The target is the TonB C-terminal domain-containing protein from Flavobacterium.

Target sequence: MKRVLMLLMLVTYPAISQTMAQTDLSITKPDDERLYHTPEVDVKPELKNGMYTLSMFISKNFKMPDVQNKKVKLFVGFVVEPSGSITDIKFIYMTAKTIDESKPALSEEQKQYETDQLDTMKAESVRVLSQFTEVWKPAMKDGKAVRCQYNYPINFTLE

Starting binder sequence: NEHLKQYLGFMEEMMEDMLEEIAELKKSGDDEEKLRRLERAYESMKEMYKDVKEEYEREEAQQ

A model of the two together, with the target as the first chain:
């Protein structure tokens, strides 16, 4: 049985953190604790050694669930700190779709097991990222390094 | 440039999945909080897609 891990390496920014931050948090927080989003910054956060190092780390260290015949899409988020470390790692969103629909239907017990196994990927995505220690170039605003939300979508093919 | 194209394709698939789930939640009407969270996640993905697409188009124009 083969499992295929496919990771996408790009630096981008999600609107979801902007929506949460639009109301009160940006107004009341001290400058050193304020969380920025990419539309608010002058320079976006970047991984110093290239985004492929993140994708390779995830592919090497991610503990795959006991699930076959699924394509899984994960969306995780974290804060890139002025120091270049990451914090506040959170699961955001996941979908799973059957690859080959011609295979026999799973029993209800098998479906529940599959659901439980897929759910482990939520915590595992946080755990794997918590082990990643390579340094980021932080976001910059008005010449200062700032805390910036970074979201990262991950693609898994579980054959 | 090839991985940008692959990344755009993956993001398109993820956005399609999100829109399907949003439509299902709107029809059921049972979980407004989940719907709101998913709509925010979709907007996040859409903004990322726009950024990646612009980068891809810039690189294509240079080649």
């Amino acid at each position: 049985m083969k499992r295929v891990l496919m990771l996408l390496m790009l630096v981008t920014y999600p609107a979801i953190s902007q929506t949460m931050a639009q109301t009160d948090l940006s107004i009341t927080k001290p400058d050193d604790e304020r969380l920025y989003h990419t539309p608010e910054v002058d320079v976006k956060p970047e991984l110093k050694n290239g985004m492929y190092t993140l994708s390779m780390f995830i592919s090497k260290n991610f503990k795959m669930p006991d699930v076959q015949n699924k394509k899984v899409k994960l969306f995780v988020g974290f804060v890139v700190e002025p120091s270049g470390s990451i914090t506040d790692i959170k699961f955001i969103y996941m979908t799973a779709k059957t690859i080959d629909e011609s295979k026999p239907a799973l029993s209800e017990e098998q479906k529940q097991y599959e659901t439980d196994q897929l759910d482990t990927m939520k915590a595992e995505s946080v755990r794997v990222l918590s082990q990643f220690t390579e340094v980021w170039k932080p976001a910059m605003k008005d010449g200062k390094a700032v805390r910036c939300q970074y979201n990262y979508p991950i693609n898994f093919t579980l054959e | 440039n090839e991985h940008l194209k692959q990344y755009l394709g993956f993001m398109e698939e993820m956005m399609e999945d999100m829109l399907e789930e949003i439509a299902e939640l709107k029809k059921s009407g049972d979980d407004e909080e989940k719907l709101r969270r998913l709509e925010r996640a979709y907007e996040s993905m859409k903004e990322m897609y726009k950024d990646v697409k612009e980068e891809y188009e810039r690189e294509e124009a240079q080649q």

Every structure described here was computed, and every statement about binding comes from calculated interface scores, not from experiment.

Variant 1: H3F + M14F + E55V

We evaluated H3F + M14F + E55V. This binder was predicted to bind far more strongly than the starting design, and it became the working design. On the binder's first helix, His3 had no lasting contact, whereas Phe3 packed against the target's helical residues Met51, Tyr52 and Ser55. Phe14 kept Met14's contacts with the target strand residues Lys73, Leu74, Phe75 and Tyr93, and added Pro153. Residue 55, on the second helix, touched nothing before or after. The pose also shifted, bringing binder Met11 onto Pro153 and binder Glu54 into a salt bridge with target Lys44. The added aromatic surface probably helped, though the three mutations were not separated.

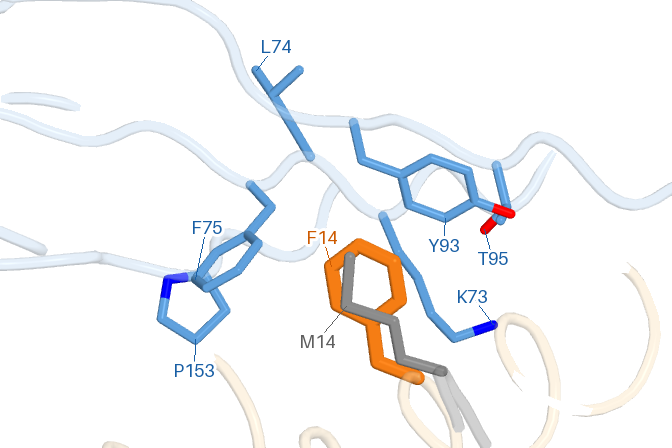
Close-up of M14F, with the old side chain in gray, the new one in orange and the target's Lys73, Leu74, Phe75, Tyr93, Thr95 and Pro153 in blue. Only one of the repeated predictions is pictured each time, with dashes for its possible hydrogen bonds; the discussion ignores those that don't recur across predictions.

Variant 2: Y7M + E54R

Y7M + E54R probably left the binder gripping the target less tightly, by prediction, so the working design stayed as it was. Tyr7, on the first helix, had packed on the target's Met51 and Pro153, and its side chain had hydrogen-bonded to the backbone of Pro153. Met7 packed on Tyr152 instead. Methionine's side chain cannot supply a comparable polar group, which may explain part of the loss. On the second helix, Glu54's salt bridge with target Lys44 gave way to Arg54, a like charge near that lysine. Binder Asp17 gained packing on Lys73, evidently without making up the difference.

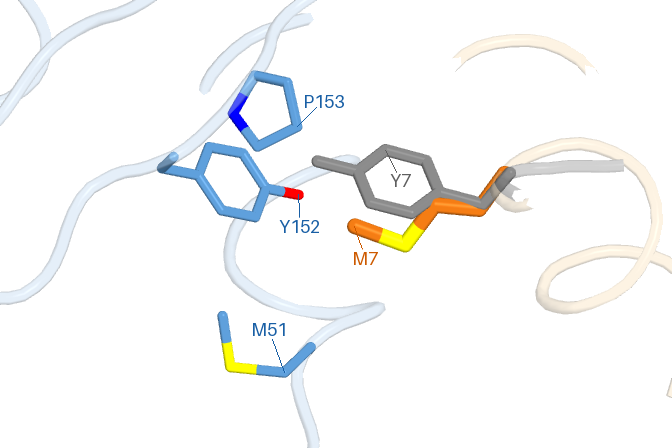
Close-up of Y7M beside the target's Met51, Tyr152 and Pro153.

Variant 3: F10L + D51T

We looked at F10L + D51T next. The predicted call was a large reduction in binding, and the working design was kept. Phe10, on the first helix, had packed across the target's Lys73, Pro153, Ile154 and Asn155. Asp51, on the second, had hydrogen-bonded to Thr38 and both packed on and formed a salt bridge with Lys44. The variant's placement was too uncertain to read new contacts from. Threonine has no charge with which to answer Lys44, a likely part of the problem, but the smaller Leu10 changed at the same time and the two effects cannot be divided.

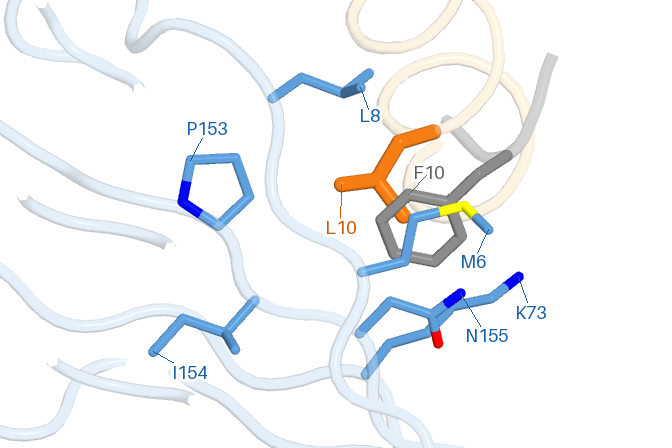
Close-up of F10L with the target's Met6, Leu8, Lys73, Pro153, Ile154 and Asn155.

Variant 4: M18Y + L38Q

Under M18Y + L38Q, predicted binding to the target was much worse, and the mutations were not carried forward. Met18 on the first helix and Leu38 on the second had both packed on the target's Tyr93, a strand residue. No reliable pose emerged for the variant, so the fate of those contacts is unknown. Glutamine puts a polar group where a greasy side chain had met an aromatic ring, a plausible source of the loss. What Tyr18 contributed cannot be told from this pairing.

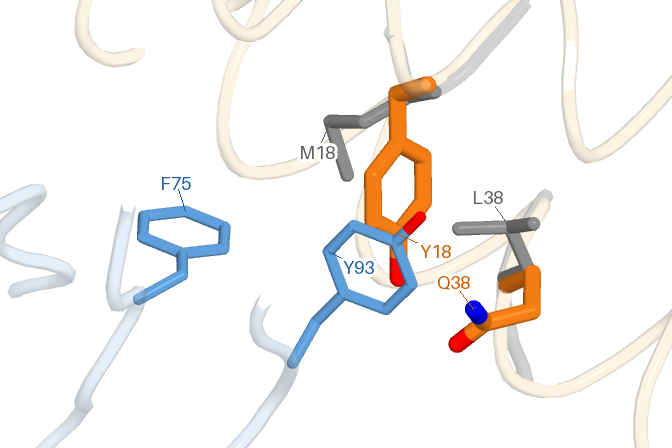
Close-up of M18Y and L38Q, the variant laid onto the earlier design's pose, with the target's Phe75 and Tyr93.

Variant 5: L38A + Q62A

The L38A + Q62A variant's predicted grip on the target was tighter than before, and it became the new working design. Ala38, though smaller than leucine, still packed on the target's Tyr93. Nearby on the second helix, binder Ala41 now packed on Tyr93 too. Phe14 and Asp17 of the first helix both gained packing on Thr95, while Phe14 gave up its contact with Tyr93. A smaller residue at 38 may have let the helices settle closer to this surface. Position 62 had no lasting target contact either way, so L38A is the likelier contributor, but it was not tested alone.

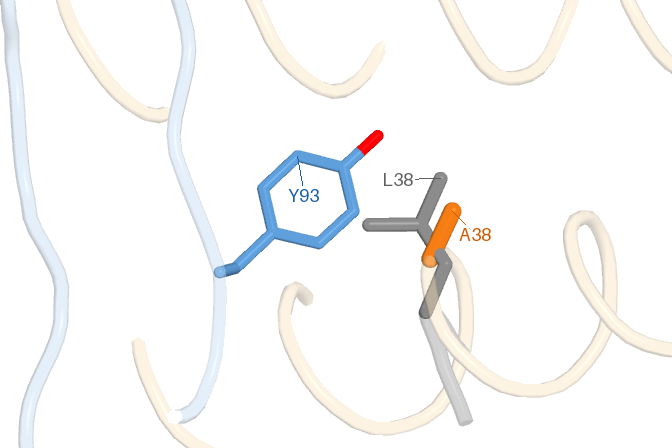
Close-up of L38A beside the target's Tyr93.

Variant 6: F3N + D51I

When it came to F3N + D51I, predicted binding to the target got worse, and the working design was retained. Phe3 had packed on the target's Met51, Tyr52 and Ser55; Asn3 held no steady contact there. Ile51 still packed on Thr38 and Lys44, but Asp51's hydrogen bond to Thr38 and salt bridge with Lys44 were gone. Isoleucine can fill space but cannot pair with a lysine's charge, which may account for some of the drop. Packing was also lost from three unchanged binder residues: Tyr7 and Val52 on Met51, and Met48 on Pro153.

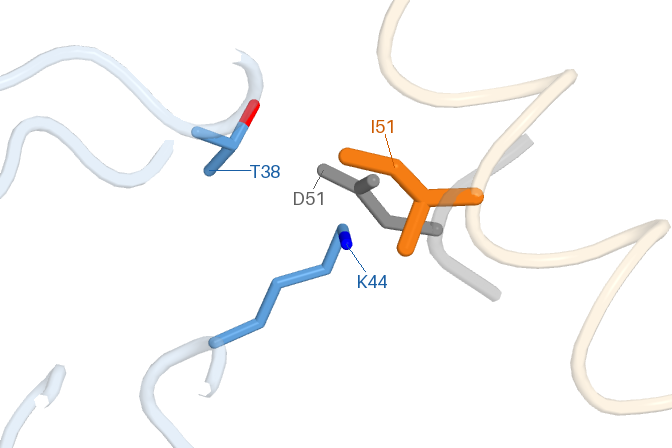
Close-up of D51I with the target's Thr38 and Lys44.

Variant 7: S44R + M45P + E47Q

We evaluated S44R + M45P + E47Q, three mutations close together on the second helix. This binder was predicted to bind far more weakly than the working design, which remained in place. Ser44 had packed on the target's Phe75, Met45 on Phe75 and Pro153, and Glu47 on Pro39. The new arrangement could not be modelled with confidence. Proline commonly disrupts a helix when placed within one, so M45P is a reasonable suspect, though the result cannot be assigned to it alone.

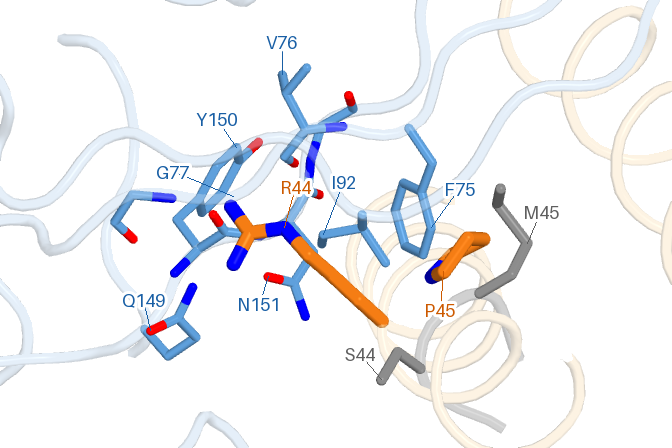
Close-up of S44R and M45P, the variant laid onto the earlier design's pose, with target residues Phe75, Val76, Gly77, Phe78, Ile92, Gln149, Tyr150, Asn151 and Tyr152.

Variant 8: E21H + D51A

E21H + D51A probably left the binder holding the target far less tightly, according to the prediction, and was set aside. Glu21, on the first helix, had hydrogen-bonded to and packed on the target's Tyr93. Asp51 had combined a hydrogen bond to Thr38, packing on Thr38 and Lys44, and a salt bridge with Lys44. The variant's pose was not dependable enough to show what replaced them. Alanine can make neither the side-chain hydrogen bond nor the salt bridge, a likely handicap, but the contribution of His21 remains open.

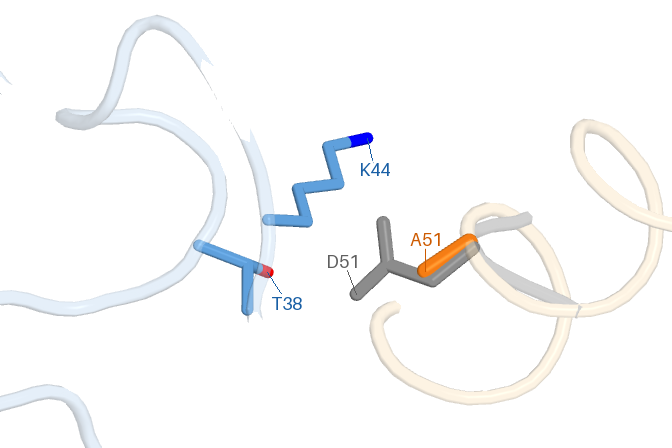
Close-up of D51A, the variant laid onto the earlier design's pose, with the target's Thr38 and Lys44.

Variant 9: M18W + M45I

We then looked at M18W + M45I. The predicted call was again a large change, a steep reduction in binding, and the working design stood. Met18 had packed on the target's Tyr93 from the first helix, while Met45 had packed on Phe75 and Pro153 from the second. With no trustworthy placement for the variant, its contacts cannot be compared directly. Tryptophan is much bulkier than methionine and may not have fitted against this surface. Isoleucine's different, branched shape could also have mattered; the pair does not tell us which did.

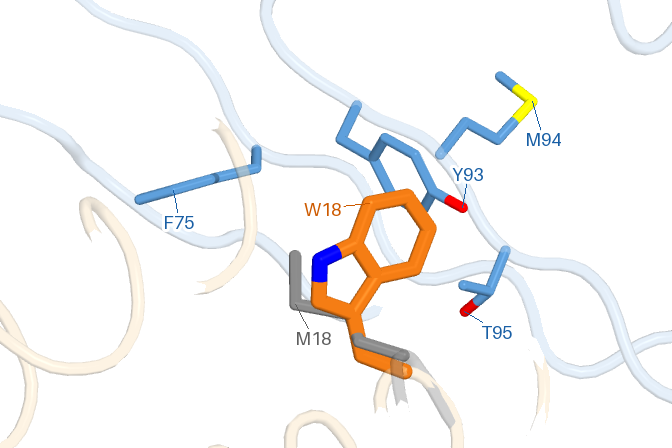
Close-up of M18W, the variant laid onto the earlier design's pose, with the target's Phe75, Tyr93, Met94 and Thr95.

Variant 10: E13L + A38R + E54G

Under E13L + A38R + E54G, predicted binding to the target was far worse, and none of the three was kept. Glu13 on the first helix had formed a salt bridge with the target's Lys71, and Glu54 on the second had done the same with Lys44. Ala38 had packed on Tyr93. The model did not settle on a believable pose. Both glutamate replacements removed a negative charge that had faced a lysine, a probable cost, but the much larger, charged Arg38 arrived with them.

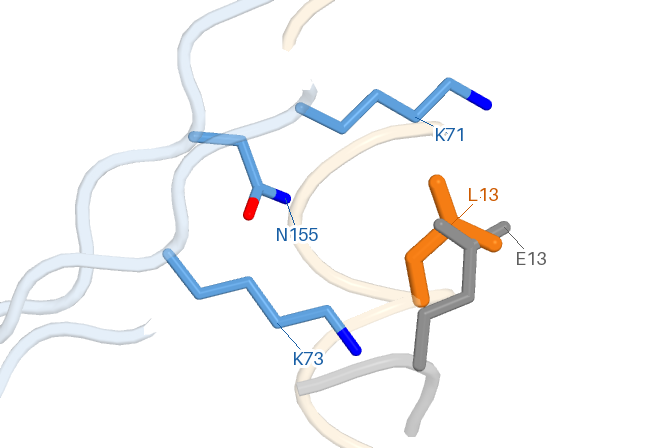
Close-up of E13L with the target's Lys71, Lys73 and Asn155.

Variant 11: Y7D + D17R + E47Q

The Y7D + D17R + E47Q variant's predicted grip on the target was far looser than before, so the working design did not change. Asp17, on the first helix, had formed salt bridges with the target's Lys73 and Lys97, hydrogen-bonded to Thr95 and packed on all three. Tyr7 had packed on Met51 and Pro153 and bonded to the latter's backbone, and Glu47 had packed on Pro39. The replacement contacts could not be resolved. Arginine at 17 would bring positive charge toward two lysines, so repulsion is a sensible explanation, although not an isolated one.

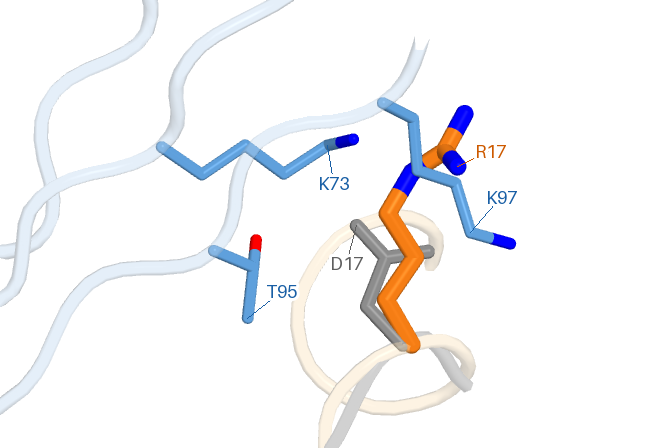
Close-up of D17R, the variant laid onto the earlier design's pose, with the target's Lys73, Thr95 and Lys97.

Variant 12: F10M + E13L + D51A

With F10M + E13L + D51A, predicted binding to the target got much worse, and the working design carried on unchanged. Phe10 had packed on the target's Lys73, Pro153, Ile154 and Asn155. Glu13 had paired with Lys71, and Asp51 with Lys44, the latter also bonding to Thr38. The variant had no pose firm enough to interpret. Losing two acids that had faced lysines probably hurt, while the separate effect of exchanging Phe10's aromatic ring for methionine is unresolved.

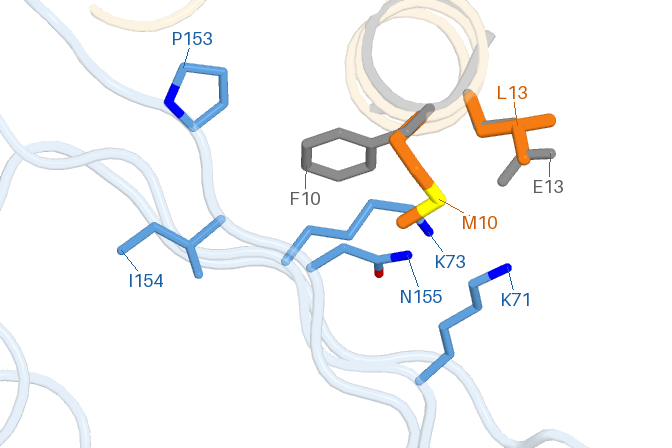
Close-up of F10M and E13L, the variant laid onto the earlier design's pose, with the target's Lys71, Lys73, Pro153, Ile154 and Asn155.

Variant 13: M11F + E13W

We evaluated M11F + E13W, both on the first helix. This binder was predicted to bind far more weakly than the working design, which was retained. Met11 had packed on the target's Pro153, and Glu13 had formed its salt bridge with Lys71. The variant's geometry was too unsure to describe. Tryptophan is large and uncharged, so it could not replace glutamate's pairing with the lysine. Whether Phe11 added to the trouble is unknown.

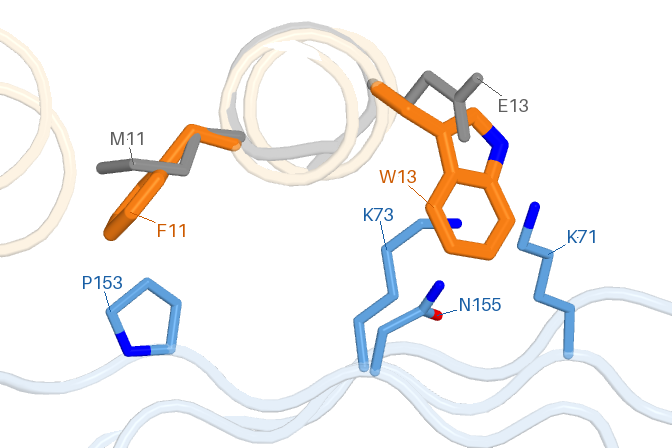
Close-up of E13W and M11F, the variant laid onto the earlier design's pose, with the target's Lys71, Lys73, Pro153 and Asn155.

Variant 14: F3Y + E20D

F3Y + E20D probably left the binder attached less tightly, by prediction, and was not adopted. Asp20 preserved Glu20's salt bridge with the target's Lys97. Tyr3, however, no longer held Phe3's packing on Met51, Tyr52 and Ser55. Tyrosine is also aromatic, so the loss of that contact is not explained by the ring itself; its added polar hydroxyl may have made the greasy site less suitable.

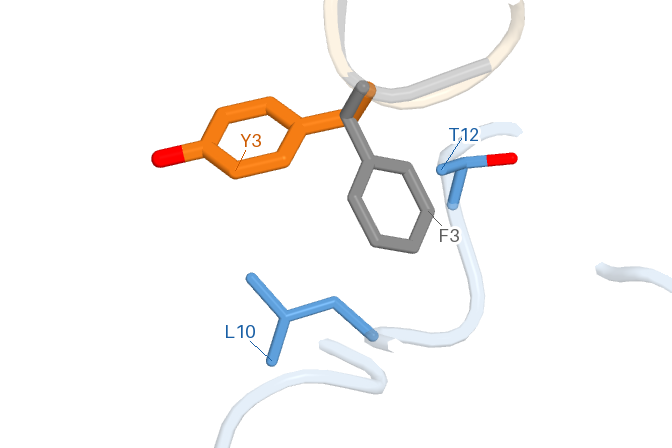
Close-up of F3Y, the old binder laid onto the new pose, with the target's Leu10 and Thr12.

Variant 15: Y7Q + E33A

We looked at Y7Q + E33A. The predicted call was reduced binding, leaving the working design in place. Tyr7's packing on the target's Met51 and Pro153 disappeared, as did its bond to the Pro153 backbone; Gln7 found no steady contact. Glutamine is polar but lacks tyrosine's aromatic surface, which may be why it could not substitute. Elsewhere on the binder, Asp51 lost packing on Thr38, Val52 lost Met51, and Arg58 lost a salt bridge with Glu46. Residue 33 touched nothing in either design, making Y7Q the likelier cause.

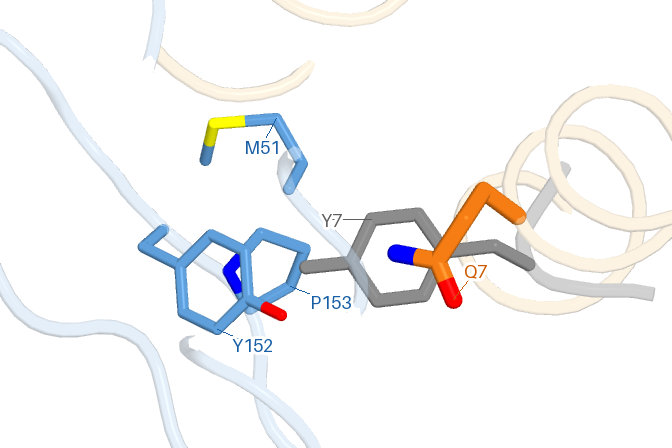
Close-up of Y7Q with the target's Met51, Tyr152 and Pro153.

Variant 16: S44L + M48S

Under S44L + M48S, predicted binding to the target was better, and this variant became the working design. Both positions lie on the second helix. Ser44 had packed on the target's Phe75; Leu44 kept that contact and added Ile92. Met48 had packed on Tyr150, Asn151 and Pro153, whereas Ser48 made a side-chain hydrogen bond to the backbone of Asn151. Leucine's larger hydrophobic surface probably suited Phe75 and Ile92, but the prediction does not show how the gain was shared between the two mutations.

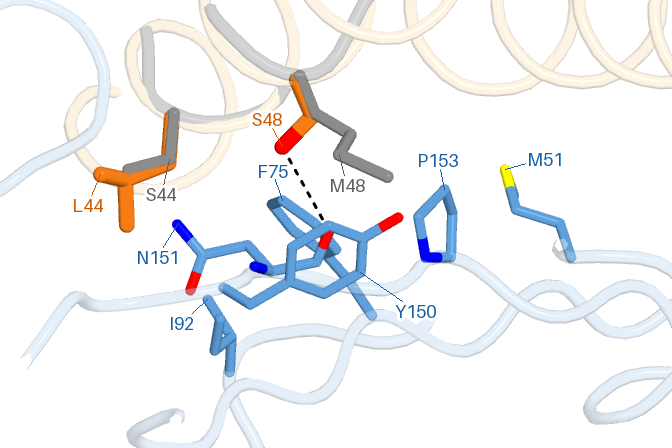
Close-up of M48S and S44L with the target's Met51, Phe75, Ile92, Tyr150, Asn151 and Pro153.

Variant 17: F3V + E21R

The F3V + E21R variant's predicted grip on the target was about as tight as before, so the working design was left alone. Val3 did not keep Phe3's packing on the target's Met51, Tyr52 and Ser55. Arg21 only grazed Tyr93, where Glu21 had packed and hydrogen-bonded. Binder Asp17 gained packing on Lys73, which may have offset some of the loss, but the contacts do not fully explain the even result.

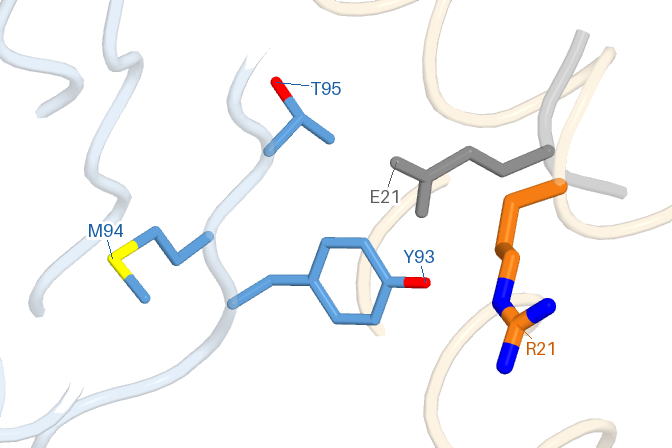
Close-up of E21R with the target's Tyr93, Met94 and Thr95.

The best design overall

The best design was the one carrying H3F, M14F, E55V, L38A, Q62A, S44L and M48S. It was predicted to bind far more strongly than the starting binder.

Final binder sequence: NEFLKQYLGFMEEFMEDMLEEIAELKKSGDDEEKLRRAERAYELMKESYKDVKEVYEREEAAQ

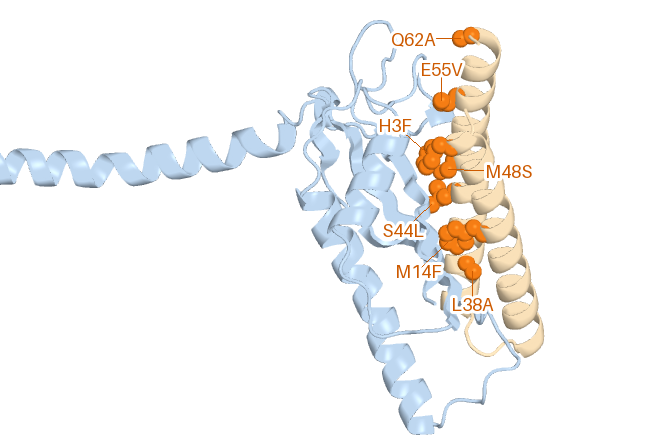
The whole final complex, with the target in pale blue, the binder in pale orange and the side chains that differ from the start shown as orange spheres.

What this target wants from a binder

The predictions favor a first helix with a greasy, largely aromatic face and acids placed to meet the target's lysines. Tyr7 has the firmest support: Met, Asp and Gln all accompanied weaker predicted binding. Phe10 and Met18 also look worth keeping, though their replacements were always tested with other mutations. Phe14 belonged to the large early gain. Phe3 did too, yet Val3 appeared in a variant that held level, so its contact seems useful, not essential.

Acids are favored at 13 and 17, facing Lys71 and the Lys73 and Lys97 pair, and at 51 and 54, facing Lys44. Every replacement there coincided with a predicted loss, always in company. Position 20 tolerated a shorter acid as far as its salt bridge was concerned. Glu21 is less clear, since Arg21 came with no net change.

On the second helix, the predictions favor a small residue at 38 beside Tyr93, leucine at 44 against Phe75 and Ile92, methionine at 45, and serine at 48 near the Asn151 backbone. The things to avoid are positive charge near the lysines, proline within the helix, and bulk or polarity forced against Tyr93.